Client: The target is fumarate hydratase, class I, from Bacteria.
Target sequence: MQPRTMVELAPESLYRDLTELSAHLYKKALTDLPPDVRSAVHRVAEQEVAGARRRLDVMVNSIDISDRTGIIVCQDTGICVFFVRLGTEFPVNGAKLINALRNGVALATKQHDLRSSIVHPITRENRQDNTGVGIPDVHVEFVDGSDELEILLVPKGSGSENMSYLKMLSPSEGITGVKRFVLDSVIDAGPRPCPPTVVGVGIGGTADLCAALAKKAILRPVGEPHPEPEIAAIEKQLLAAINETGIGPQGLGGNVTSFAVHVEYSATHISMNPVAVNIQCWRGERASATISTDGAVSYGY
Starting binder sequence: RLRFYRFLKYRLRYFIRNGDYNLDDKEDFEKFVEEFEEEMEEEREKSGDEEEYEELFSQFRRILRVYRKLLFDEDR

Backbone model:
Amino acid sequence: MQPRTMVELAPESLYRDLTELSAHLYKKALTDLPPDVRSAVHRVAEQEVAGARRRLDVMVNSIDISDRTGIIVCQDTGICVFFVRLGTEFPVNGAKLINALRNGVALATKQHDLRSSIVHPITRENRQDNTGVGIPDVHVEFVDGSDELEILLVPKGSGSENMSYLKMLSPSEGITGVKRFVLDSVIDAGPRPCPPTVVGVGIGGTADLCAALAKKAILRPVGEPHPEPEIAAIEKQLLAAINETGIGPQGLGGNVTSFAVHVEYSATHISMNPVAVNIQCWRGERASATISTDGAVSYGY
Amino acid sequence: RLRFYRFLKYRLRYFIRNGDYNLDDKEDFEKFVEEFEEEMEEEREKSGDEEEYEELFSQFRRILRVYRKLLFDEDR
């Protein structure tokens, strides 16, 4: 290979802008709940009565208070996970991009007095800025031919993330085994992920890819079934079963345990049958931005 | 209600872990259900709180029906 001089792919002002954008996404995710979540909470409140209805009414009220005041909906500020889709025609230094996202998390933590919850896993030392070794967790994929940078932030709450499940089923257990494992997982989780939940199911891959697919599945908006009809049918069947359990809002009984079940899958080895469950709490906190090469920014969820 | 939900969940997990059942096989599933319901009845007889345990047992039977419907019914 020929020796190469260092190429400056973007001005330093881009990385300062990305720092500010990352900070904005963190605050937005914690205070501006997605439209699909808002719609789901209202719809489910209509399906509940008595105590379950009152618990959903409290959830609706907390959203209204957050909208008026800018106060975060939940004191758990989560552990930040970024999903980045980097267009191949968007020039950026990847390491500087990741550093800007990290600096934005720290910036938002200071600016908004966010609870600091990220610690060293052994010593329990807290940097007081919601960052640490490997945190924020940044996942990057490339989009061929795109001139856009897409950033999605999920400040994943501990109550839901602690209810993560993975099992290496045998191939002979088939889809029946997958369905049983999903139901087992939701029943085991009970109230802890703060129902009503979104249940993300990953099928196939390797152990880590399977778990990643499950987390990706919770990010699909409520009301958007999988585009493949066979998968959408599995989602619908699982959702019906989960809601027949009676776990209900906050796990204190009711008609609706989950807003949705979403399934993602990948190919796997003929001798393997991995399944993972990732659960998202009723708040569904996420925020996104799309950045163009000319600096234009479009925010979303 | 929360204390009693934890009790049910713990007993279900223990029974699944310590049983020699293939729960993907309908015959084994039904055997599991029968044996677990016998254990639940023994717990009710030991309890001084019959009314609370009737509600617990009703909720547990509901969950077993959900499993049966999901795993073995014609609809799937």
């Amino acid at each position: 290979m020929q020796p190469r001089t260092m190429v400056e792919l973007a001005p330093e002002s881009l990385y300062r802008d990305l720092t500010e954008l990352s900070a904005h996404l963190y605050k937005k995710a914690l205070t501006d709940l997605p439209p699909d979540v808002r719609s789901a909470v209202h719809r489910v409140a209509e399906q509940e009565v008595a105590g379950a209805r009152r618990r959903l009414d409290v959830m609706v009220n907390s959203i209204d208070i957050s909208d008026r005041t800018g106060i975060i909906v939940c004191q758990d500020t989560g552990i930040c996970v970024f999903f980045v889709r980097l267009g191949t025609e968007f020039p950026v230094n990847g390491a500087k991009l990741i550093n800007a996202l990290r600096n934005g998390v720290a910036l938002a933590t200071k600016q908004h007095d966010l609870r600091s919850s990220i610690v060293h896993p052994i010593t329990r030392e807290n940097r007081q800025d919601n960052t640490g070794v490997g945190i924020p967790d940044v996942h990057v994929e490339f989009v061929d031919g795109s001139d856009e940078l897409e950033i999605l932030l999920v400040p994943k709450g501990s109550g839901s993330e602690n209810m993560s499940y993975l099992k290496m089923l045998s191939p002979s257990e088939g889809i029946t085994g997958v369905k049983r494992f999903v139901l087992d997982s939701v029943i085991d989780a009970g109230p802890r992920p703060c129902p009503p939940t979104v249940v993300g199911v990953g099928i196939g891959g390797t152990a880590d890819l399977c778990a990643a697919l499950a987390k990706k599945a919770i990010l699909r908006p409520v009301g958007e079934p999988h585009p493949e009809p066979e998968i959408a049918a599995i989602e619908k069947q699982l959702l019906a079963a989960i809601n027949e359990t009676g776990i209900g809002p906050q796990g204190l009984g009711g008609n609706v345990t989950s807003f949705a079940v979403h399934v993602e899958y990948s190919a796997t080895h003929i001798s393997m049958n991995p399944v993972a469950v990732n659960i998202q709490c009723w708040r569904g906190e996420r925020a996104s931005a799309t950045i163009s090469t000319d600096g234009a920014v479009s925010y979303g969820y | 209600r929360l204390r009693f939900y934890r009790f049910l969940k713990y007993r279900l997990r223990y029974f699944i872990r310590n049983g020699d059942y293939n729960l993907d096989d309908k015959e084994d599933f039904e055997k599991f259900v029968e044996e677990f319901e016998e254990e639940m009845e023994e717990e009710r007889e030991k309890s001084g709180d019959e009314e609370e345990y009737e509600e617990l047992f009703s909720q547990f039977r509901r969950i077993l029906r959900v499993y049966r419907k999901l795993l073995f019914d014609e609809d799937r």
All structures and all effects on binding here are computed, the effects coming from how a structure prediction model scores the interface, and none are measured. The first mutant combines V66Q, K69N, L71E and D75S. In the binder's third helix, V66 sits against the target's L183, A241, E244 and T245, K69 forms a salt bridge with E244, and L71 lies on R180. D75, in the end loop, only grazes Q237. What happens?

Consultant: This mutant is less likely to bind, by the model, so the starting design remains the best design so far. No trustworthy placement on the target emerges, so there are no new contacts to read. A likely reason is that glutamine suits the greasy surroundings of L183 and A241 poorly, while K69N gives up a charge that faces E244. The four changes come together, so none can be blamed alone.

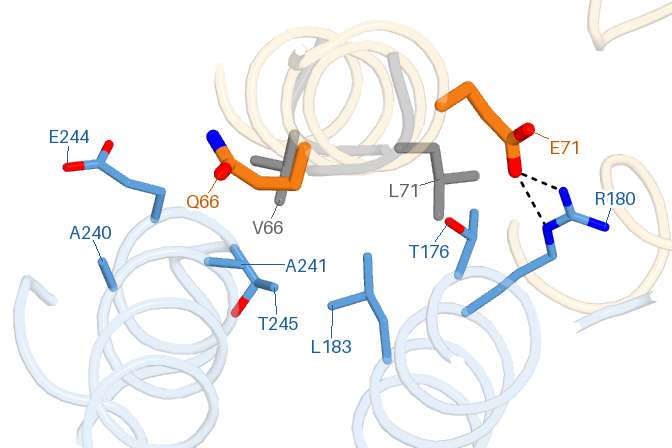
Close-up of V66Q and L71E near target residues R180, L183, A241 and E244, with old side chains gray, new ones orange and the target's residues blue. Throughout, dashed lines are the polar contacts of just the one model drawn; only those that persist from model to model count as bonds in the text.

Client: Next, L23I with R62P. L23 is in a binder loop and has only slight contact with the target's R180. R62, on helix 3, lies against T245, and its side chain hydrogen-bonds to the backbone of E244. Does the pair help?

Consultant: The predicted effect is strongly negative, and neither change is kept. Again the model finds no placement it trusts. Proline cannot replace arginine's side-chain hydrogen bond, and it tends to disrupt helices, so R62P is the likelier culprit. That is an inference, since L23I is never tried without it.

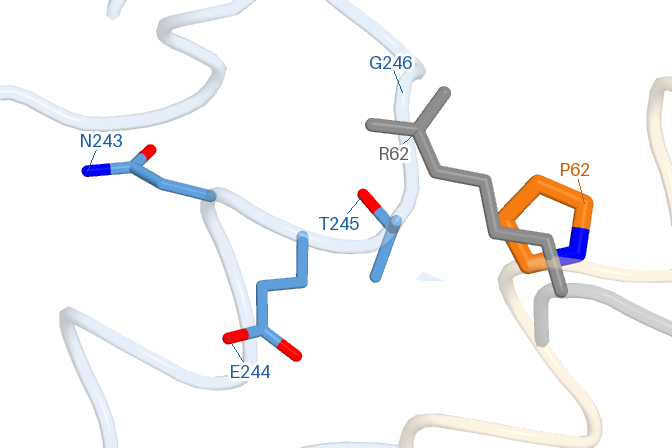
Close-up of R62P beside target residues N243, E244, T245 and G246.

Client: Now a single change, D24N. D24 is in the same binder loop as L23, between two opposite charges on the target: it forms a salt bridge with R180 but also sits close to the acidic E173. Is losing the charge good or bad?

Consultant: Good, in the model's view: the mutant is predicted to bind better and becomes the best design so far. N24 now hydrogen-bonds to E173 and touches T176, while the neighboring L23 settles on R180 and L71 reaches K179. The probable reason is that asparagine ends the repulsion with E173 yet stays polar. As the only change, D24N earns this result itself.

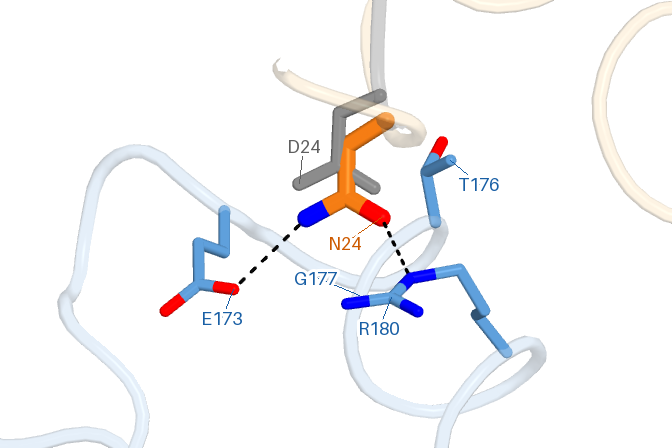
Close-up of D24N with target residues E173, T176, G177 and R180.

Client: On top of that come L2P, K9M, E74N and R76F. L2, near the binder's start, and E74, near its end, have no lasting contact with the target. K9, on helix 1, is a positive charge near the target's R192, and R76, the last residue, just brushes Q237. What does the set do?

Consultant: Predicted affinity rises, and all four changes are carried forward. F76 now lies across Q237, A240, A241 and E244, N74 hydrogen-bonds to Q237, and M9 rests on I187. P2 still touches nothing lasting. A large aromatic ring covering the two alanines, and the removal of a like charge near R192, would both fit the gain, but the set doesn't show how much each contributes.

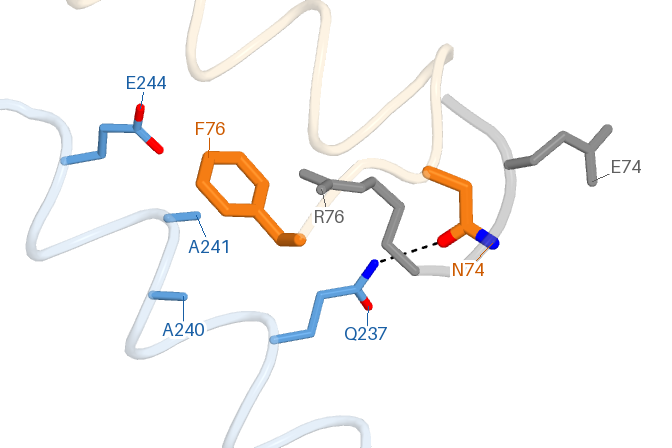
Close-up of R76F and E74N near target residues Q237, A240, A241 and E244, with the old binder laid onto the new pose.

Client: What about D28S alone? D28 is on the binder's second helix and makes no lasting contact with the target.

Consultant: The model sees practically no difference, so D28 stays. S28 doesn't touch the target either. Contacts do shift elsewhere: L70 trades L183, Q237 and L238 for R180, while the backbones of I16 and F76 gain hydrogen bonds to R180 and K179. Those gains and losses may offset each other, though the contacts can't prove it.

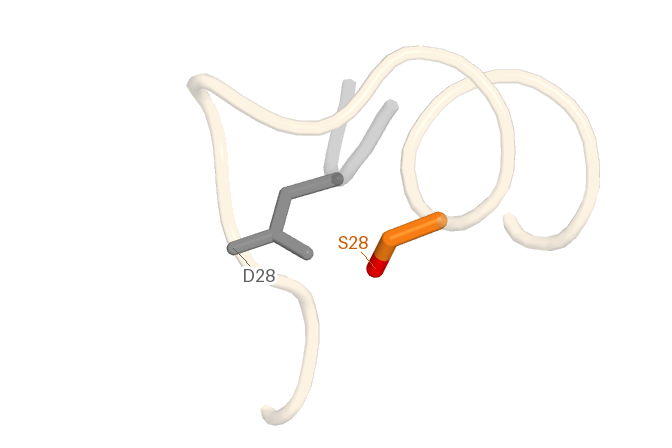
Close-up of D28S, where no target residue is close enough to be drawn.

Client: Then R3G with I16T, both on helix 1. R3 has no lasting contact, while I16 lies against the target's D184.

Consultant: This mutant is more likely to bind, by the model, and it becomes the best design so far. Neither G3 nor T16 holds a lasting contact, so the new side chains don't explain the gain directly. Y5 does pick up I187. One modest inference is that greasy isoleucine was a poor partner for the charged D184, so little is lost with it. The two changes aren't separated.

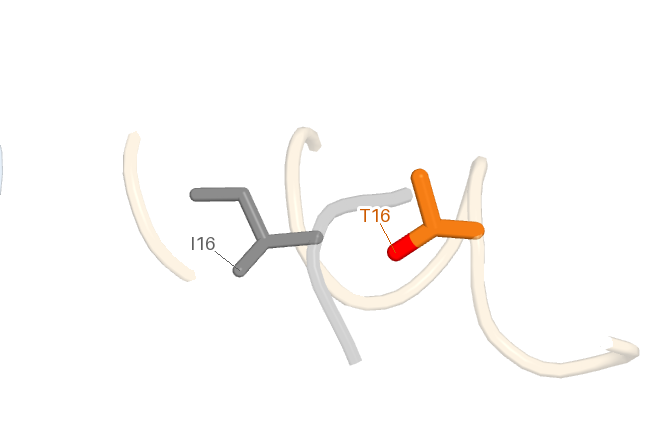
Close-up of I16T, with the old binder laid onto the new pose and no target residue close enough to be drawn.

Client: Back to the loop, with L23K alone. L23 now lies on the target's R180. Could a lysine do that job?

Consultant: No, the change is predicted to diminish binding by a large margin, and L23 is retained. K23 makes no lasting contact, and the whole pose shifts. Y21 moves onto R180 and R62 finds E244 and the backbone of N243, but Y67 loses L183, and L70 loses Q237 and L238. Lysine probably fails because it brings a positive charge towards the positive R180. Here the change stands alone, so the loss belongs to it.

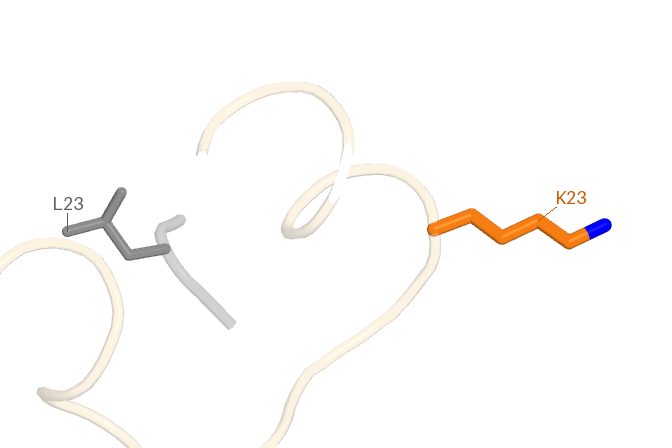
Close-up of L23K, with the old binder laid onto the new pose and no target residue close enough to be drawn.

Client: Y5G and E43D come together next. Y5, on helix 1, touches the target's I187, G190, P191 and I247. E43, on helix 2, touches nothing lasting. Does removing a whole tyrosine side chain matter?

Consultant: Surprisingly little: predicted binding is about level, and the best design so far keeps both original residues. G5 has only faint contact with I187 and D188, and D43 stays clear of the target. It seems Y5's contacts, though numerous, add little in the model, unless E43D is hiding a cost.

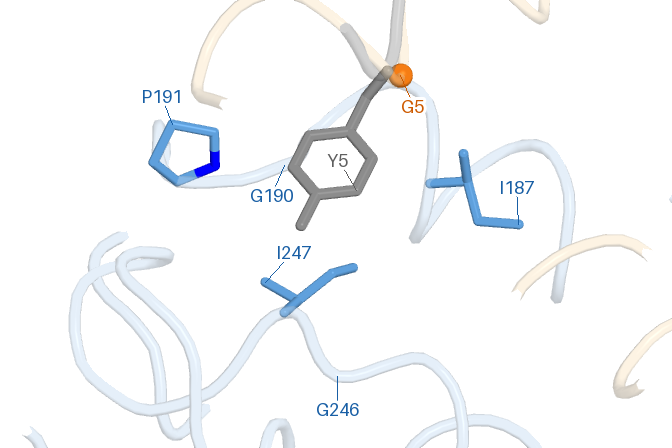
Close-up of Y5G near target residues I187, G190, P191, G246 and I247.

Client: A broader mutant has Y5A, L23S, I63L and L70N. Y5 and L23 touch what they did before. On helix 3, I63 meets I187 and T245, while L70 is surrounded by K179, L183, Q237, L238 and A241.

Consultant: It is predicted to bind far worse, and nothing is kept. The model has no placement it can stand behind. Polar asparagine is a likely misfit beside L183, L238 and A241, and serine gives up leucine's greasy bulk at position 23. With four changes at once, this is suspicion, not proof.

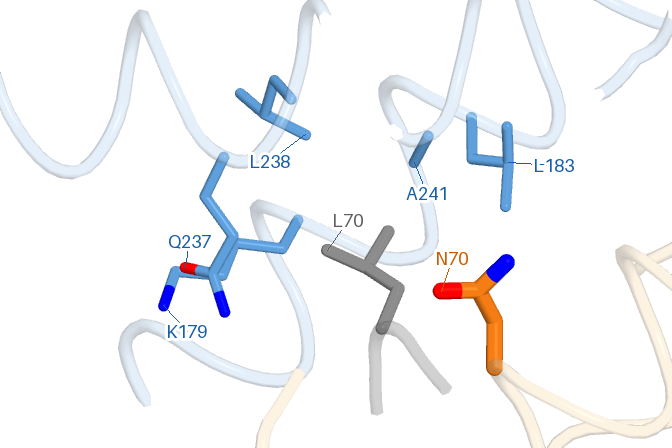
Close-up of L70N with target residues K179, L183, Q237, L238 and A241.

Client: What if position 70 stays greasy? This mutant has L70V, plus N24H in the loop, where N24 hydrogen-bonds to the target's E173.

Consultant: Predicted affinity still falls, and by a lot, so both originals remain. V70 keeps K179 and L183 but loses Q237, L238 and A241, as expected of a shorter side chain. H24 hydrogen-bonds to R180 instead of E173. F76 also loses A240 and E244. Lost bulk at 70 is a plausible cause, but N24H may share the blame.

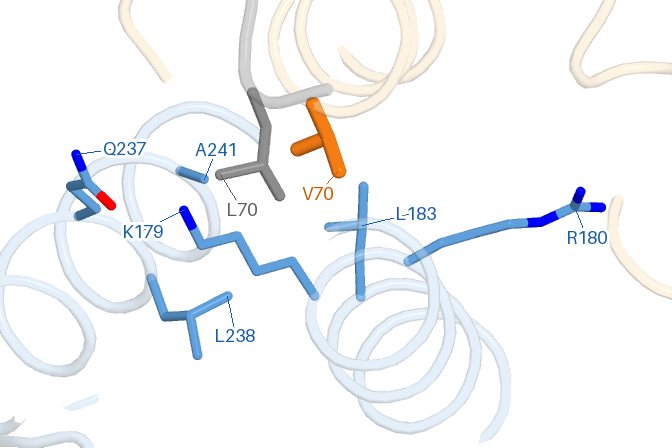
Close-up of L70V near target residues K179, L183, Q237, L238 and A241.

Client: Next, R6D with L23Q. R6, on helix 1, forms a salt bridge with the target's D188, though it also sits near the positive R192. L23 is still on R180.

Consultant: The predicted effect is negative, and the mutant is set aside. Neither D6 nor Q23 holds a lasting contact, and the pose shifts, costing V66 its contact with A241 and Y67 its contact with L183. R6D puts an acid where the partner, D188, is also acidic, which probably hurts. L23Q loses a greasy contact as well, so the blame can't be divided.

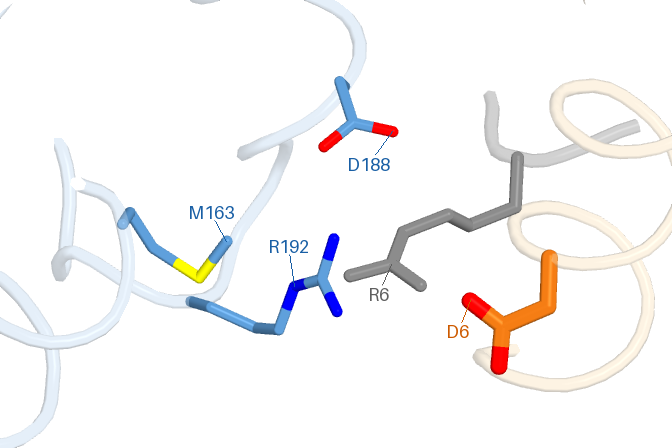
Close-up of R6D with target residues M163, D188 and R192.

Client: Then N24P with L71F. N24 hydrogen-bonds to E173, and L71, on helix 3, rests on T176, K179 and R180.

Consultant: This one is predicted to bind worse, and both changes are dropped. F71 touches the same three residues as leucine did, but P24 has no lasting contact, and L70 loses K179 and L183. Proline's side chain can't hydrogen-bond to E173, which is a reasonable explanation, though the phenylalanine isn't cleared.

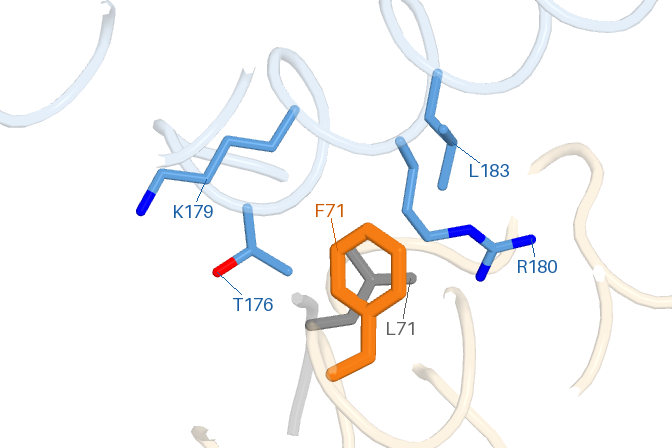
Close-up of L71F near target residues T176, K179, R180 and L183.

Client: Y5G returns, now with I63V. Y5 still touches I187, G190, P191 and I247, and I63 still meets I187 and T245.

Consultant: This time the pair is predicted to boost binding, and it becomes the best design so far. G5 again has only faint contact with I187 and D188. V63 keeps I187 but drops T245, and Y67 gains D184. Y5G with E43D was neutral from the same parent, so I63V may be what helps, perhaps because the smaller side chain fits better. Neither change is tested alone.

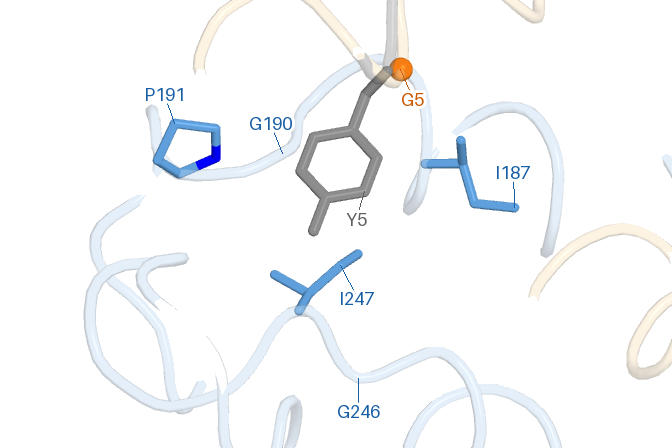
Close-up of Y5G with target residues I187, G190, P191, G246 and I247.

Client: Now R6K with F76M. R6 lies against D188 and R192, and F76 covers Q237, A240, A241 and E244.

Consultant: The mutant is less likely to bind, by the model, and R6 and F76 stay. K6 keeps a salt bridge with D188, but M76 touches only Q237, and N74 loses its hydrogen bond there. The loss of the broad aromatic ring looks the likelier cause, since R6K preserves the charge.

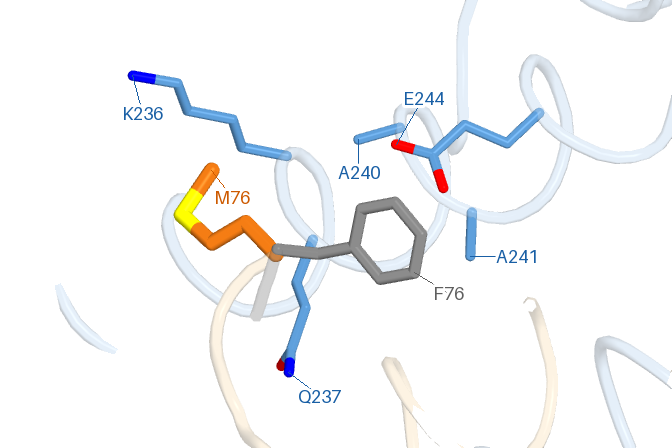
Close-up of F76M near target residues Q237, A240, A241 and E244.

Client: G5Q and L70A come next. G5 has only faint contact with I187 and D188, while L70 still fills its site among K179, L183, Q237, L238 and A241.

Consultant: Predicted binding drops sharply, and neither change is adopted. The model can't settle on a placement. Alanine is greasy but much smaller than leucine, so it probably leaves that site underfilled. G5Q could also contribute.

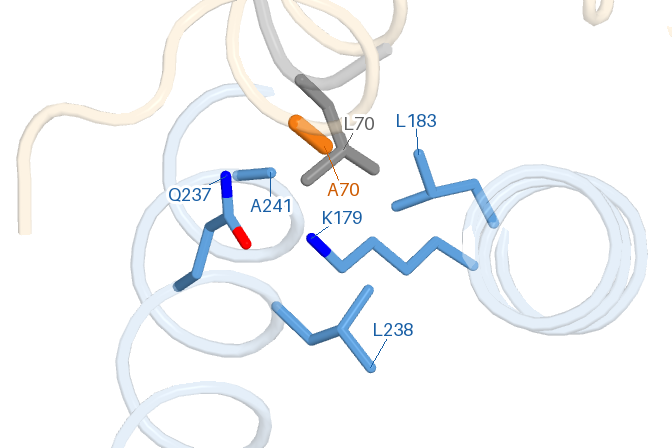
Close-up of L70A with target residues K179, L183, Q237, L238 and A241.

Client: And F7E with D28S? F7 is on helix 1 and D28 on helix 2, and neither has a lasting contact with the target.

Consultant: The predicted effect is positive, and both changes are carried forward. E7 and S28 don't touch the target either. P2 gains L252 and F4 gains I247, but the contacts don't show why. D28S made no difference alone in an earlier background, which hints at F7E without proving it.

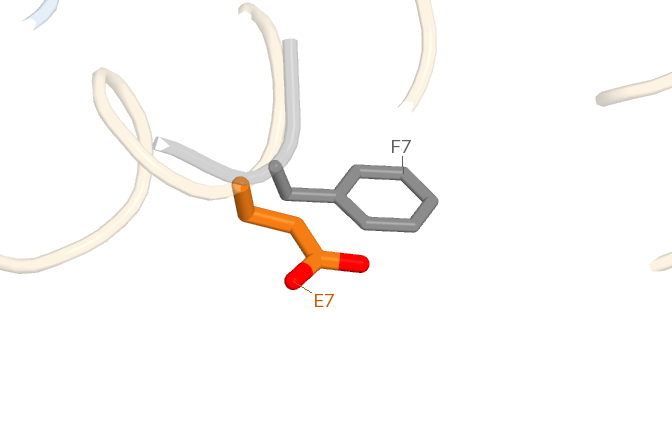
Close-up of F7E, where no target residue is close enough to be drawn.

Client: So which design ends up on top?

Consultant: This last mutant is the overall best, predicted to bind far better than the starting design, with a confidently modelled interface.
Final binder sequence: RPGFGRELMYRLRYFTRNGDYNLNDKESFEKFVEEFEEEMEEEREKSGDEEEYEELFSQFRRVLRVYRKLLFDNDF

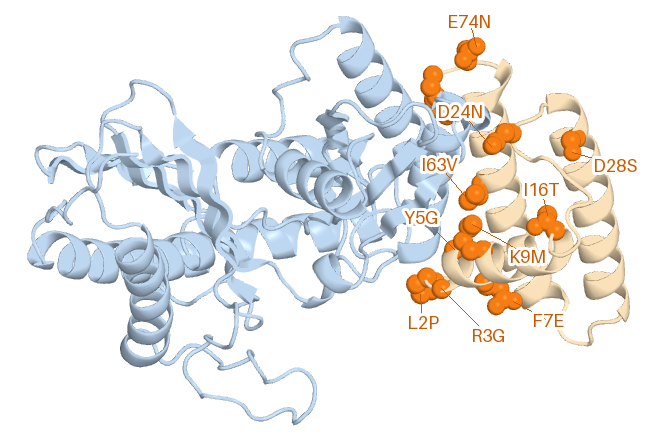
The whole final complex, with the target pale blue, the binder pale orange and the side chains that differ from the start shown as orange spheres.

Client: What does this target want from a binder?

Consultant: The predictions favor a greasy helix 3 with polar residues around it. Position 70 should stay leucine: asparagine, valine and alanine all come with large predicted losses, though always alongside other changes. V66 offers a similar greasy contact to L183 and A241, and K69 answers E244. R62 is worth keeping for its hydrogen bond to E244's backbone, and proline there is best avoided.

At the binder's end, a broad aromatic at 76 suits Q237, A240 and A241. In the loop, position 23 favors leucine against R180, and lysine is the clearest thing to avoid. Position 24 favors a neutral, polar asparagine near E173 and R180; histidine and proline appear only in weaker mutants, each with a partner change.

On helix 1, a positive charge at position 6 suits D188, while an acid there looks risky. Position 5 tolerates glycine, so a side chain with many contacts isn't always one that matters. Changes away from the interface can also shift the prediction, for reasons the contacts don't reveal.